The target is large ribosomal subunit protein uL23, from Bacteria candidate phyla.

Target sequence: MFSTTGRYVFRVDRNANKIEVKKAIEKVYDVHVVKVNIANVQGKSRRQGRVMGRTQDWKKAIVTLKQGEKISGLAEGI

Starting nanobody, numbered sequentially along the chain: QVQLVESGGGLVQAGGSLRLACIASGRSISDYRMAWFRQAPGKEREFVAAITSSGVLLYYGESVKGRFTISRDNAKNTVYLQMNRLKPEDTAVYFCAAKRPLIGIGLGPEDFDFWGQGTQVTVSS

Structure prediction before any mutation:
């Protein structure tokens, strides 16, 4: 048996909860999700020439899959 | 068969905002993955954003992350693209697209079955 860190990061809707994220990922990728951690990410200030702008806040989900499962080509959209 | 009609395009100054809407008819889009693509003159169609049928998972092209927000309202059979901090390089025809409820995660133009006719967005300096 190996230990795996099969953790993946997704952008999720700001109103999403852990249960909804688990269901959505299992449906789209056909995998088993054992854990979901939710974090809000504050936008950052960015300079574009002489203009200051700020990226929007967003919500991320850190998703742990069942041992031995992977999502190939992943991290799309993050 | 679903029909998609985009609206909300127009001329805007750099730094400005626009909100695009894609109204679907013929069929409910509640089971469809929805996306926005764009095509500038002389370039290939480029992925902009996508949203899963439940609205939970959101995907963005690298050039628009933090500036654009995709959302959906299944009760109105509509998908939105809020575009903030627009730049001249965002100038393009923007297309709404829908993917049938199949297993798969592709986000290229070839992965989408239904397309709107597009709406022009022009960002001036």
């Amino acid at each position: 048996m190996f230990s795996t860190t099969g953790r993946y990061v997704f952008r999720v809707d700001r109103n999403a909860n852990k249960i909804e994220v688990k269901k959505a990922i299992e449906k789209v990728y056909d995998v088993h999700v054992v854990k979901v951690n939710i974090a809000n990410v504050q936008g950052k200030s960015r300079r574009q020439g002489r203009v200051m702008g700020r990226t929007q806040d967003w919500k991320k989900a850190i998703v742990t899959l069942k041992q031995g499962e992977k999502i190939s080509g992943l991290a799309e959209g993050i | 068969q679903v029909q998609l009609v985009e609206s909300g395009g127009g001329l805007v100054q750099a730094g400005g905002s626009l909100r695009l809407a894609c109204i679907a008819s013929g069929r409910s889009i509640s089971d469809y993955r929805m996306a926005w693509f764009r095509q500038a003159p002389g370039k290939e169609r480029e992925f902009v954003a996508a949203i899963t049928s439940s609205g939970v998972l959101l995907y963005y092209g690298e050039s628009v992350k933090g500036r654009f927000t995709i959302s959906r309202d299944n009760a109105k059979n509509t998908v939105y693209l809020q575009m903030n901090r627009l730049k001249p390089e965002d100038t393009a025809v923007y297309f709404c697209a829908a993917k049938r409820p199949l297993i798969g995660i592709g986000l290229g133009p070839e992965d989408f079955d239904f397309w709107g006719q597009g709406t022009q967005v022009t960002v001036s300096s």

All structures and outcomes described here come from computational prediction and an assessment of the modelled interface, not from measurement.

## Round 1: Y59->S/G104->D

The double mutation Y59->S/G104->D scores far below the starting design, which remains the incumbent. The binder's Y59, in CDR2, hydrogen bonds to target Y29, while G104 in CDR3 only grazes target V28. Serine keeps a hydroxyl but lacks tyrosine's reach, and aspartate brings charge near a nonpolar side chain. Either could be responsible, and the variant cannot be placed reliably on the target.

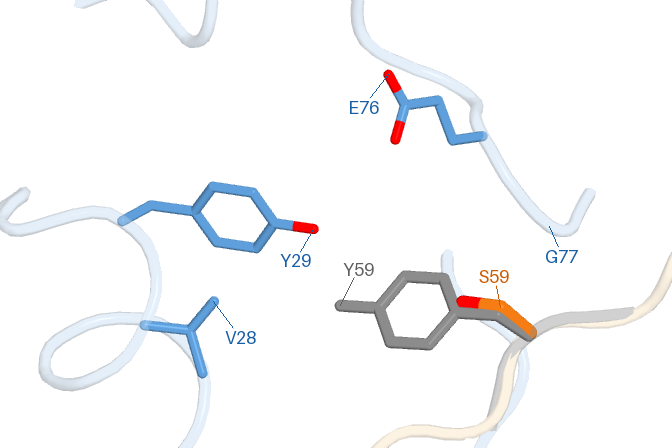
Y59->S laid onto the earlier pose near target V28, Y29, E76 and G77, with the old side chain gray, the new one orange and target residues blue. The close-ups each come from a single predicted structure, whose polar contacts are dashed; some don't hold up in repeat predictions, and the text doesn't count them.

## Round 2: G55->I/L58->K

The calculation strongly disfavors G55->I/L58->K. In the incumbent's CDR2, G55 brushes target D13, and L58 forms a backbone hydrogen bond with target R11 while resting against V12 and D13. Lysine could make the same backbone bond, but adds positive charge near an arginine; isoleucine adds bulk where there was no side chain. No dependable pose emerges, and the two effects cannot be separated.

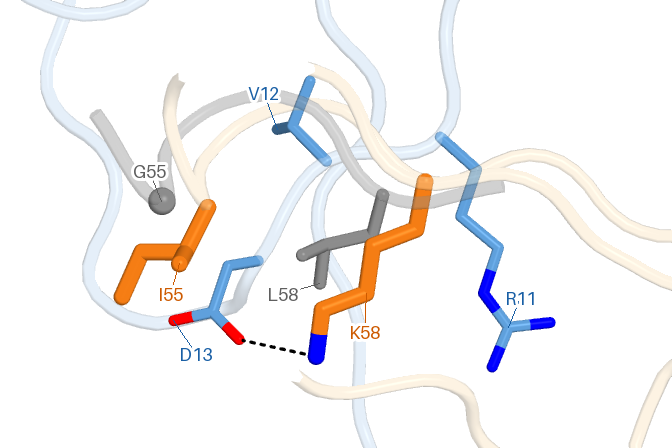
L58->K and G55->I with target R11, V12 and D13.

## Round 3: L57->I

L57->I scores well below the incumbent. The binder's L57, in CDR2, sits against a hydrophobic patch formed by target F10, A24 and I25. Isoleucine reaches the same residues, but the pose shifts. Because isoleucine branches one carbon closer to the backbone, the shift suggests that this patch is sensitive to shape as well as hydrophobicity.

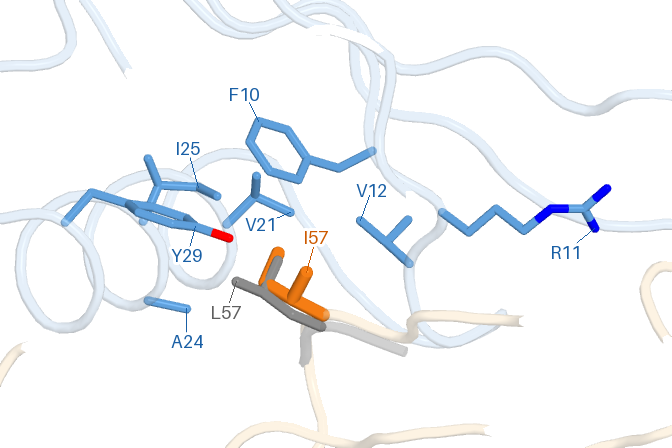
L57->I among target F10, V21, A24, I25 and Y29.

## Round 4: R33->T/L58->F

R33->T/L58->F is heavily disfavored. The binder's R33, in CDR1, has only glancing contact with target V28, and threonine makes it short and uncharged. At binder position 58, phenylalanine puts a rigid ring beside the backbone bond to target R11. The prediction settles on no clear binding mode, so neither mutation can be singled out.

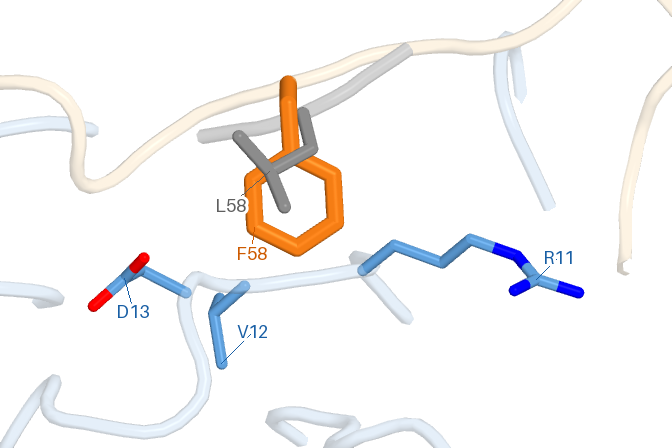
L58->F laid onto the earlier pose beside target R11, V12 and D13.

## Round 5: G55->K

On its own, G55->K scores far below the incumbent. The binder's glycine hardly meets target D13, so lost contact does not explain the result. Lysine might in principle pair with that aspartate, yet the pose becomes uncertain. Glycine can adopt backbone angles that other residues find costly, and CDR2 may need that freedom here.

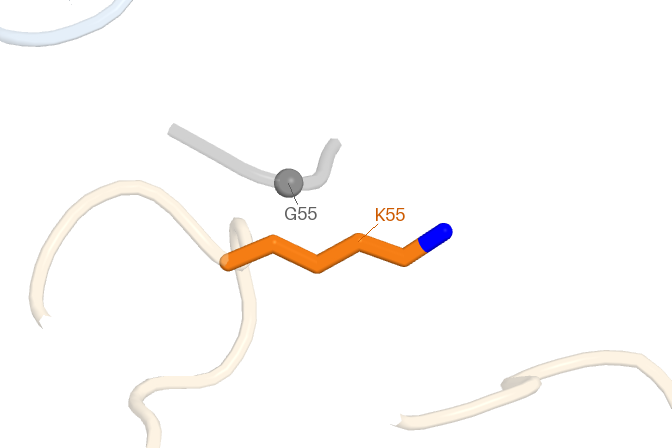
Close-up of G55->K, with no target residue near enough to be drawn.

## Round 6: G104->I

The calculation disfavors G104->I by a wide margin. A hydrophobic side chain could seem a good way to extend the binder's faint contact with target V28, but no trustworthy complex results. Together with the aspartate variant of round 1, this suggests that position 104 has little room, or that CDR3 relies on glycine for its shape.

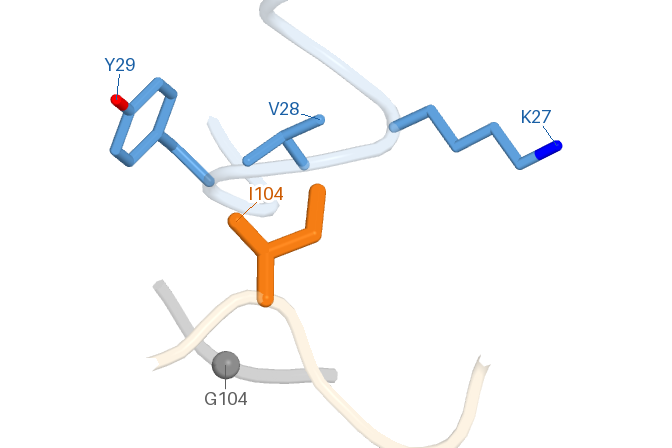
G104->I laid onto the earlier pose near target K27, V28 and Y29.

## Round 7: V56->W/L58->Y

V56->W/L58->Y scores far below the incumbent. The binder's V56 does two jobs: its backbone hydrogen bonds to that of target D13, and it nestles against E20, V21 and A24 on a target helix. With L58 bonded to target R11, this stretch of CDR2 lies close along the target's backbone. Large aromatics may crowd that arrangement, though the variant's pose is too uncertain to show how.

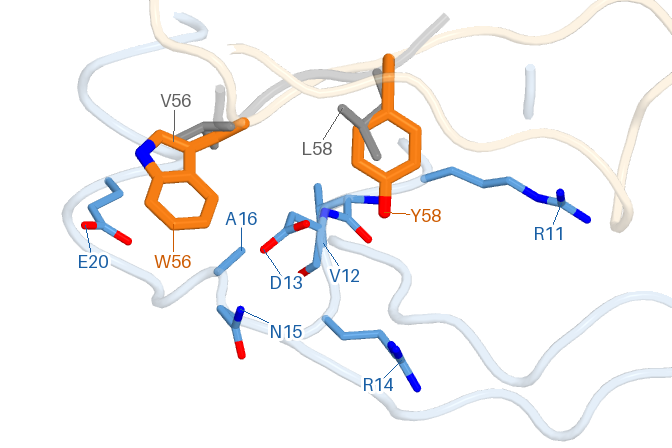
V56->W and L58->Y near target R11, V12, D13, A16 and E20.

## Round 8: I103->P

I103->P scores above the incumbent and takes its place. Neither isoleucine nor proline at this CDR3 position keeps a persistent contact with the target, so contacts do not account for the gain. Proline restricts the backbone, and may help hold the loop in a shape that presents nearby binder I105 to target Y29.

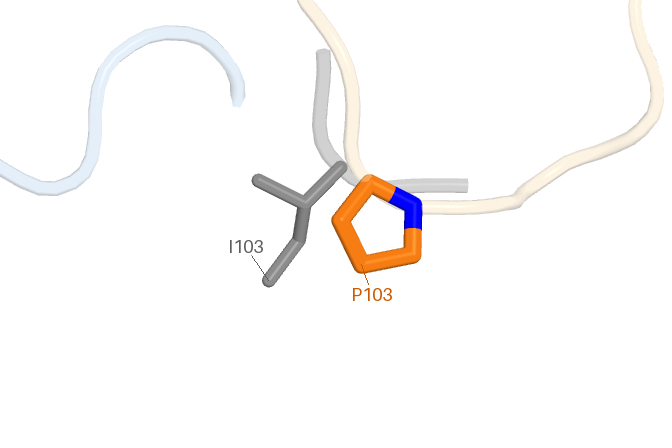
Close-up of I103->P, with no target residue within drawing range.

## Round 9: L58->F

L58->F, made on the incumbent that now carries P103, is strongly disfavored. The binder's leucine lies against target R11, V12 and D13 and makes the backbone bond to R11; with phenylalanine, the complex is no longer reliably modelled. Unlike round 4, this round isolates the mutation. The ring is hydrophobic too, so its size or rigidity is the likelier problem.

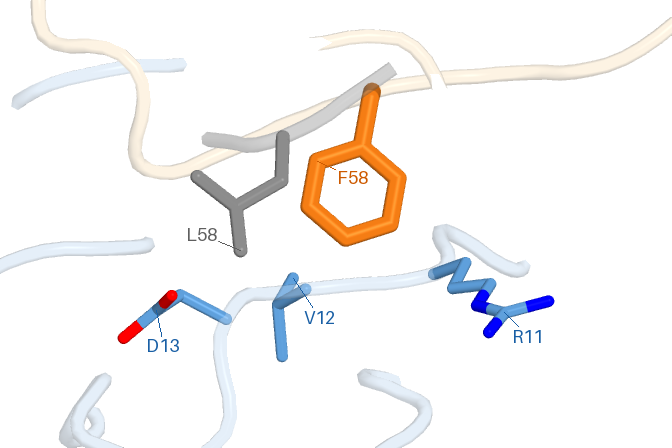
L58->F next to target R11, V12 and D13.

## Round 10: R33->V

R33->V scores much lower than the incumbent. Valine would be a natural partner for target V28, which the binder's arginine only skims, but the prediction loses a definite pose. So slight a contact does not explain so large a drop. The long arginine may support the nanobody's own loops in a way that valine, or the threonine of round 4, cannot.

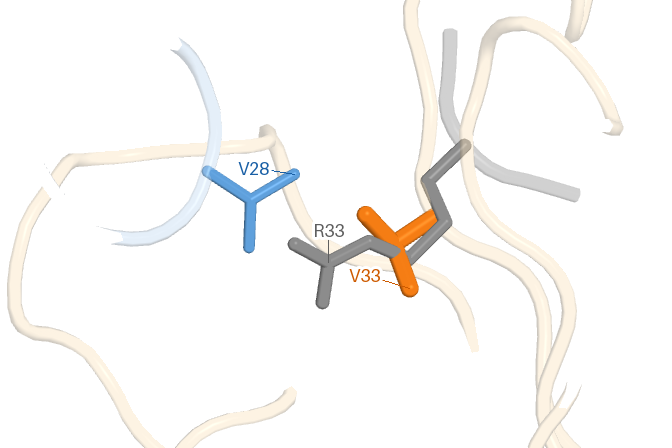
R33->V near target V28.

## Round 11: T52->V/I105->V

The calculation favors T52->V/I105->V, and both mutations join P103 in the new incumbent. In CDR2, T52 only grazes target V28, whereas V52 sits firmly against it. Valine is nearly the same shape as threonine, with a methyl in place of the hydroxyl, which suits a nonpolar partner. In CDR3, the smaller V105 keeps the contacts that I105 makes with target V28 and Y29. The closer packing at position 52 is a plausible source of the gain, but neither mutation is tested alone.

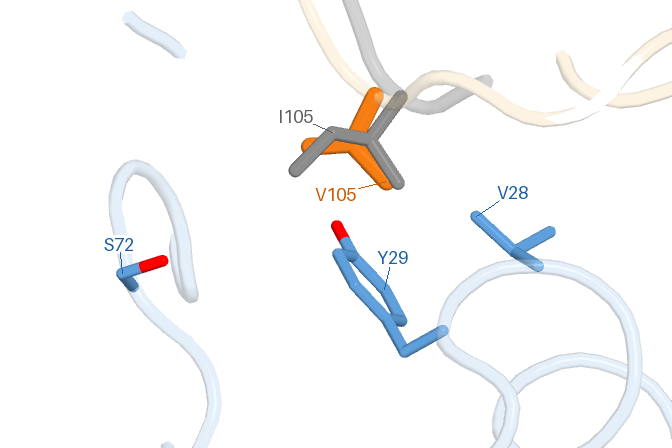
I105->V with target V28, Y29 and S72.

## Round 12: L58->E

L58->E falls far below the new incumbent. Here the binder's L58 still bonds to the backbone of target R11 and leans on V12. Glutamate could be attracted to R11, but it removes a nonpolar partner for V12 and brings negative charge near D13, and the pose is left in doubt. With the lysine and aromatic variants also disfavored, the site appears to prefer a medium-sized aliphatic residue.

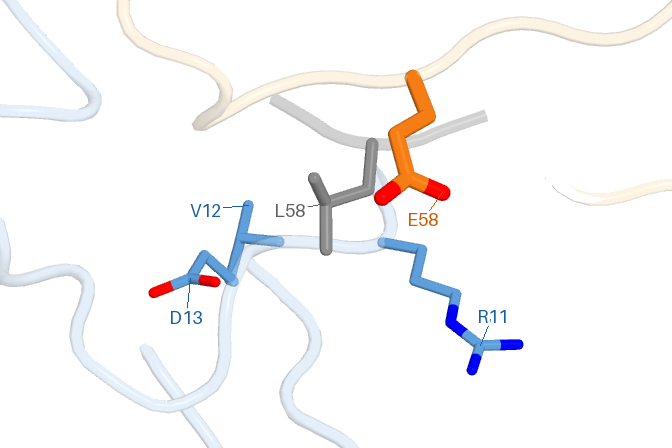
L58->E alongside target R11, V12 and D13.

## Round 13: G55->D

G55->D is disfavored by a large margin and yields no convincing pose. Repulsion from target D13, which the binder's glycine lightly touches, is conceivable, but the oppositely charged lysine also scores far lower in round 5. A need for glycine's small size or flexibility fits both results better than charge does.

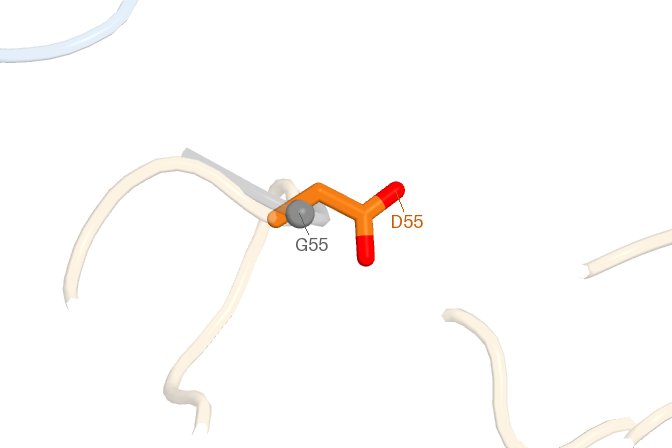
Close-up of G55->D, with no target residue close enough to appear.

## Round 14: L57->N/L107->R

L57->N/L107->R scores far below the incumbent. Both mutations remove a hydrophobic contact: binder L57 covers target F10, A24 and I25, and binder L107, in CDR3, rests on target L74. An amide and a charged group are both costly to bury against such surfaces. The variant's placement is unreliable, and each mutation's share of the loss is unknown.

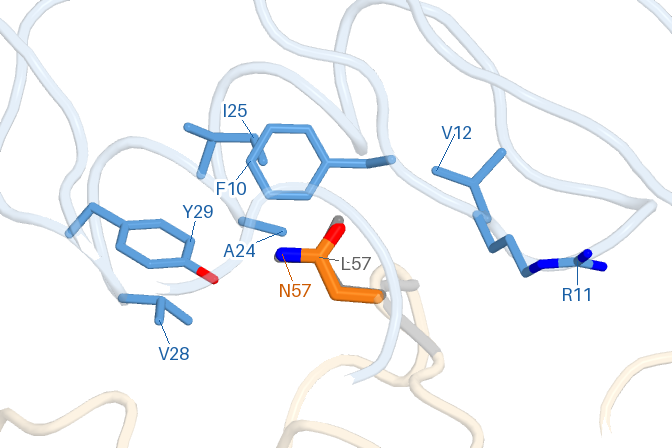
L57->N laid onto the earlier pose near target F10, A24, I25, V28 and Y29.

## Round 15: L57->I

Tried again on the current incumbent, L57->I once more scores far lower. The binder's isoleucine keeps contact with target A24 and I25 but this time loses F10. Seeing the penalty in both backgrounds strengthens the inference that leucine's shape fits this patch better.

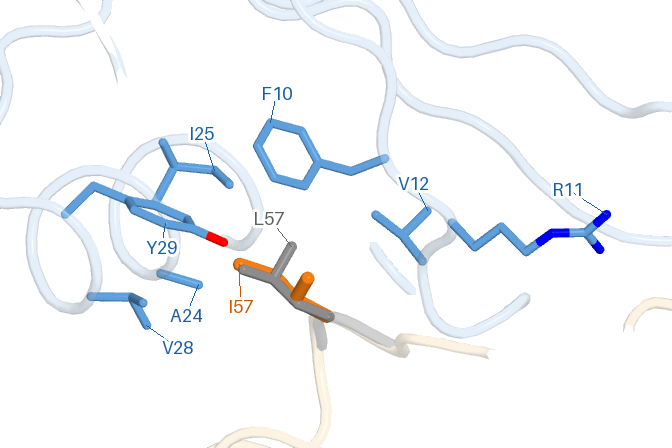
L57->I with target F10, A24, I25, V28 and Y29.

## Round 16: G55->S/Y59->R

The calculation weighs heavily against G55->S/Y59->R. In the incumbent, binder Y59 both hydrogen bonds to target Y29 and lies against L74. Arginine can donate hydrogen bonds, but is a poorer partner for leucine than an aromatic ring. Serine, though small, replaces the apparently sensitive glycine near target D13. No well-defined complex is predicted, and either change could be the cause.

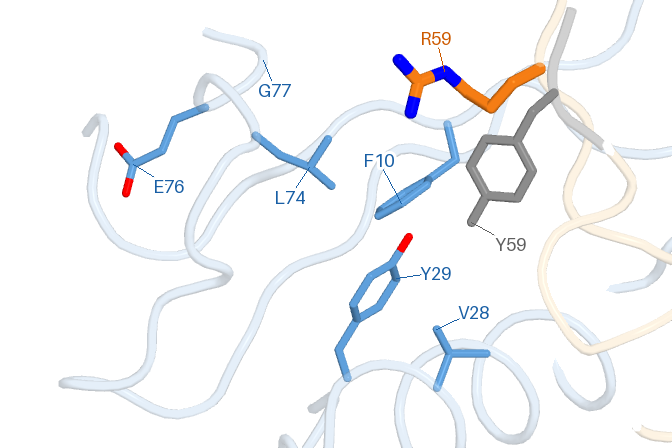
Y59->R near target F10, V28, Y29, L74, E76 and G77.

## Round 17: L57->F

L57->F scores far below the incumbent. An aromatic residue on the binder could in principle stack with target F10, but the model finds no credible arrangement. The space that leucine fills among target F10, A24 and I25 probably cannot take the ring, in keeping with the shape preference suggested by isoleucine.

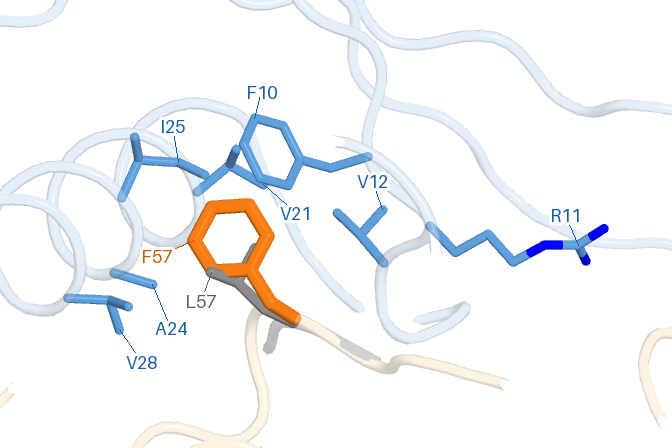
L57->F laid onto the earlier pose among target F10, V21, A24, I25 and V28.

## The resulting design

The best design overall is the incumbent from round 11, carrying T52->V/I103->P/I105->V. It scores far above the starting nanobody, and its interface is predicted with confidence.

Final sequence: QVQLVESGGGLVQAGGSLRLACIASGRSISDYRMAWFRQAPGKEREFVAAIVSSGVLLYYGESVKGRFTISRDNAKNTVYLQMNRLKPEDTAVYFCAAKRPLPGVGLGPEDFDFWGQGTQVTVSS

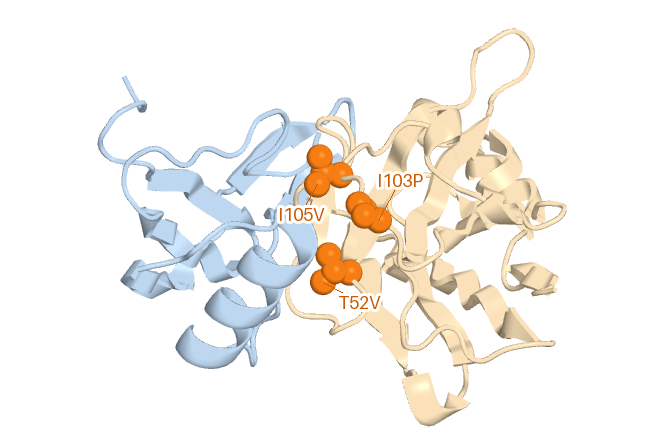
The whole final complex, with the target pale blue, the binder pale orange and side chains that differ from the start as orange spheres.

## What this target wants from a binder

The predictions favor an interface built around CDR2. Binder V56 and L58 make backbone hydrogen bonds with target D13 and R11, and compact aliphatic side chains suit this stretch, although position 56 is changed only in combination. Binder L57 fills the patch at target F10, A24 and I25, where even isoleucine is disfavored. Binder Y59 offers a hydrogen bond to target Y29 and packing against L74.

Around this core, the calculation favors modest nonpolar residues on the binder: V52 against target V28, V105 against V28 and Y29, and L107 against L74. Proline is favored at binder position 103, perhaps for loop shape. The framework contributes too, with binder Y60 against target R11, G66 and T69 hydrogen bonded to Q56, and R85 against G53, though none of these is varied.

The predictions argue against aromatic bulk at binder positions 57 and 58, charge at 58, and replacing G55, G104 or R33. Those last residues make little contact with the target, yet every variant that changes one scores far lower, so a residue at the edge of the interface should not be assumed free to change.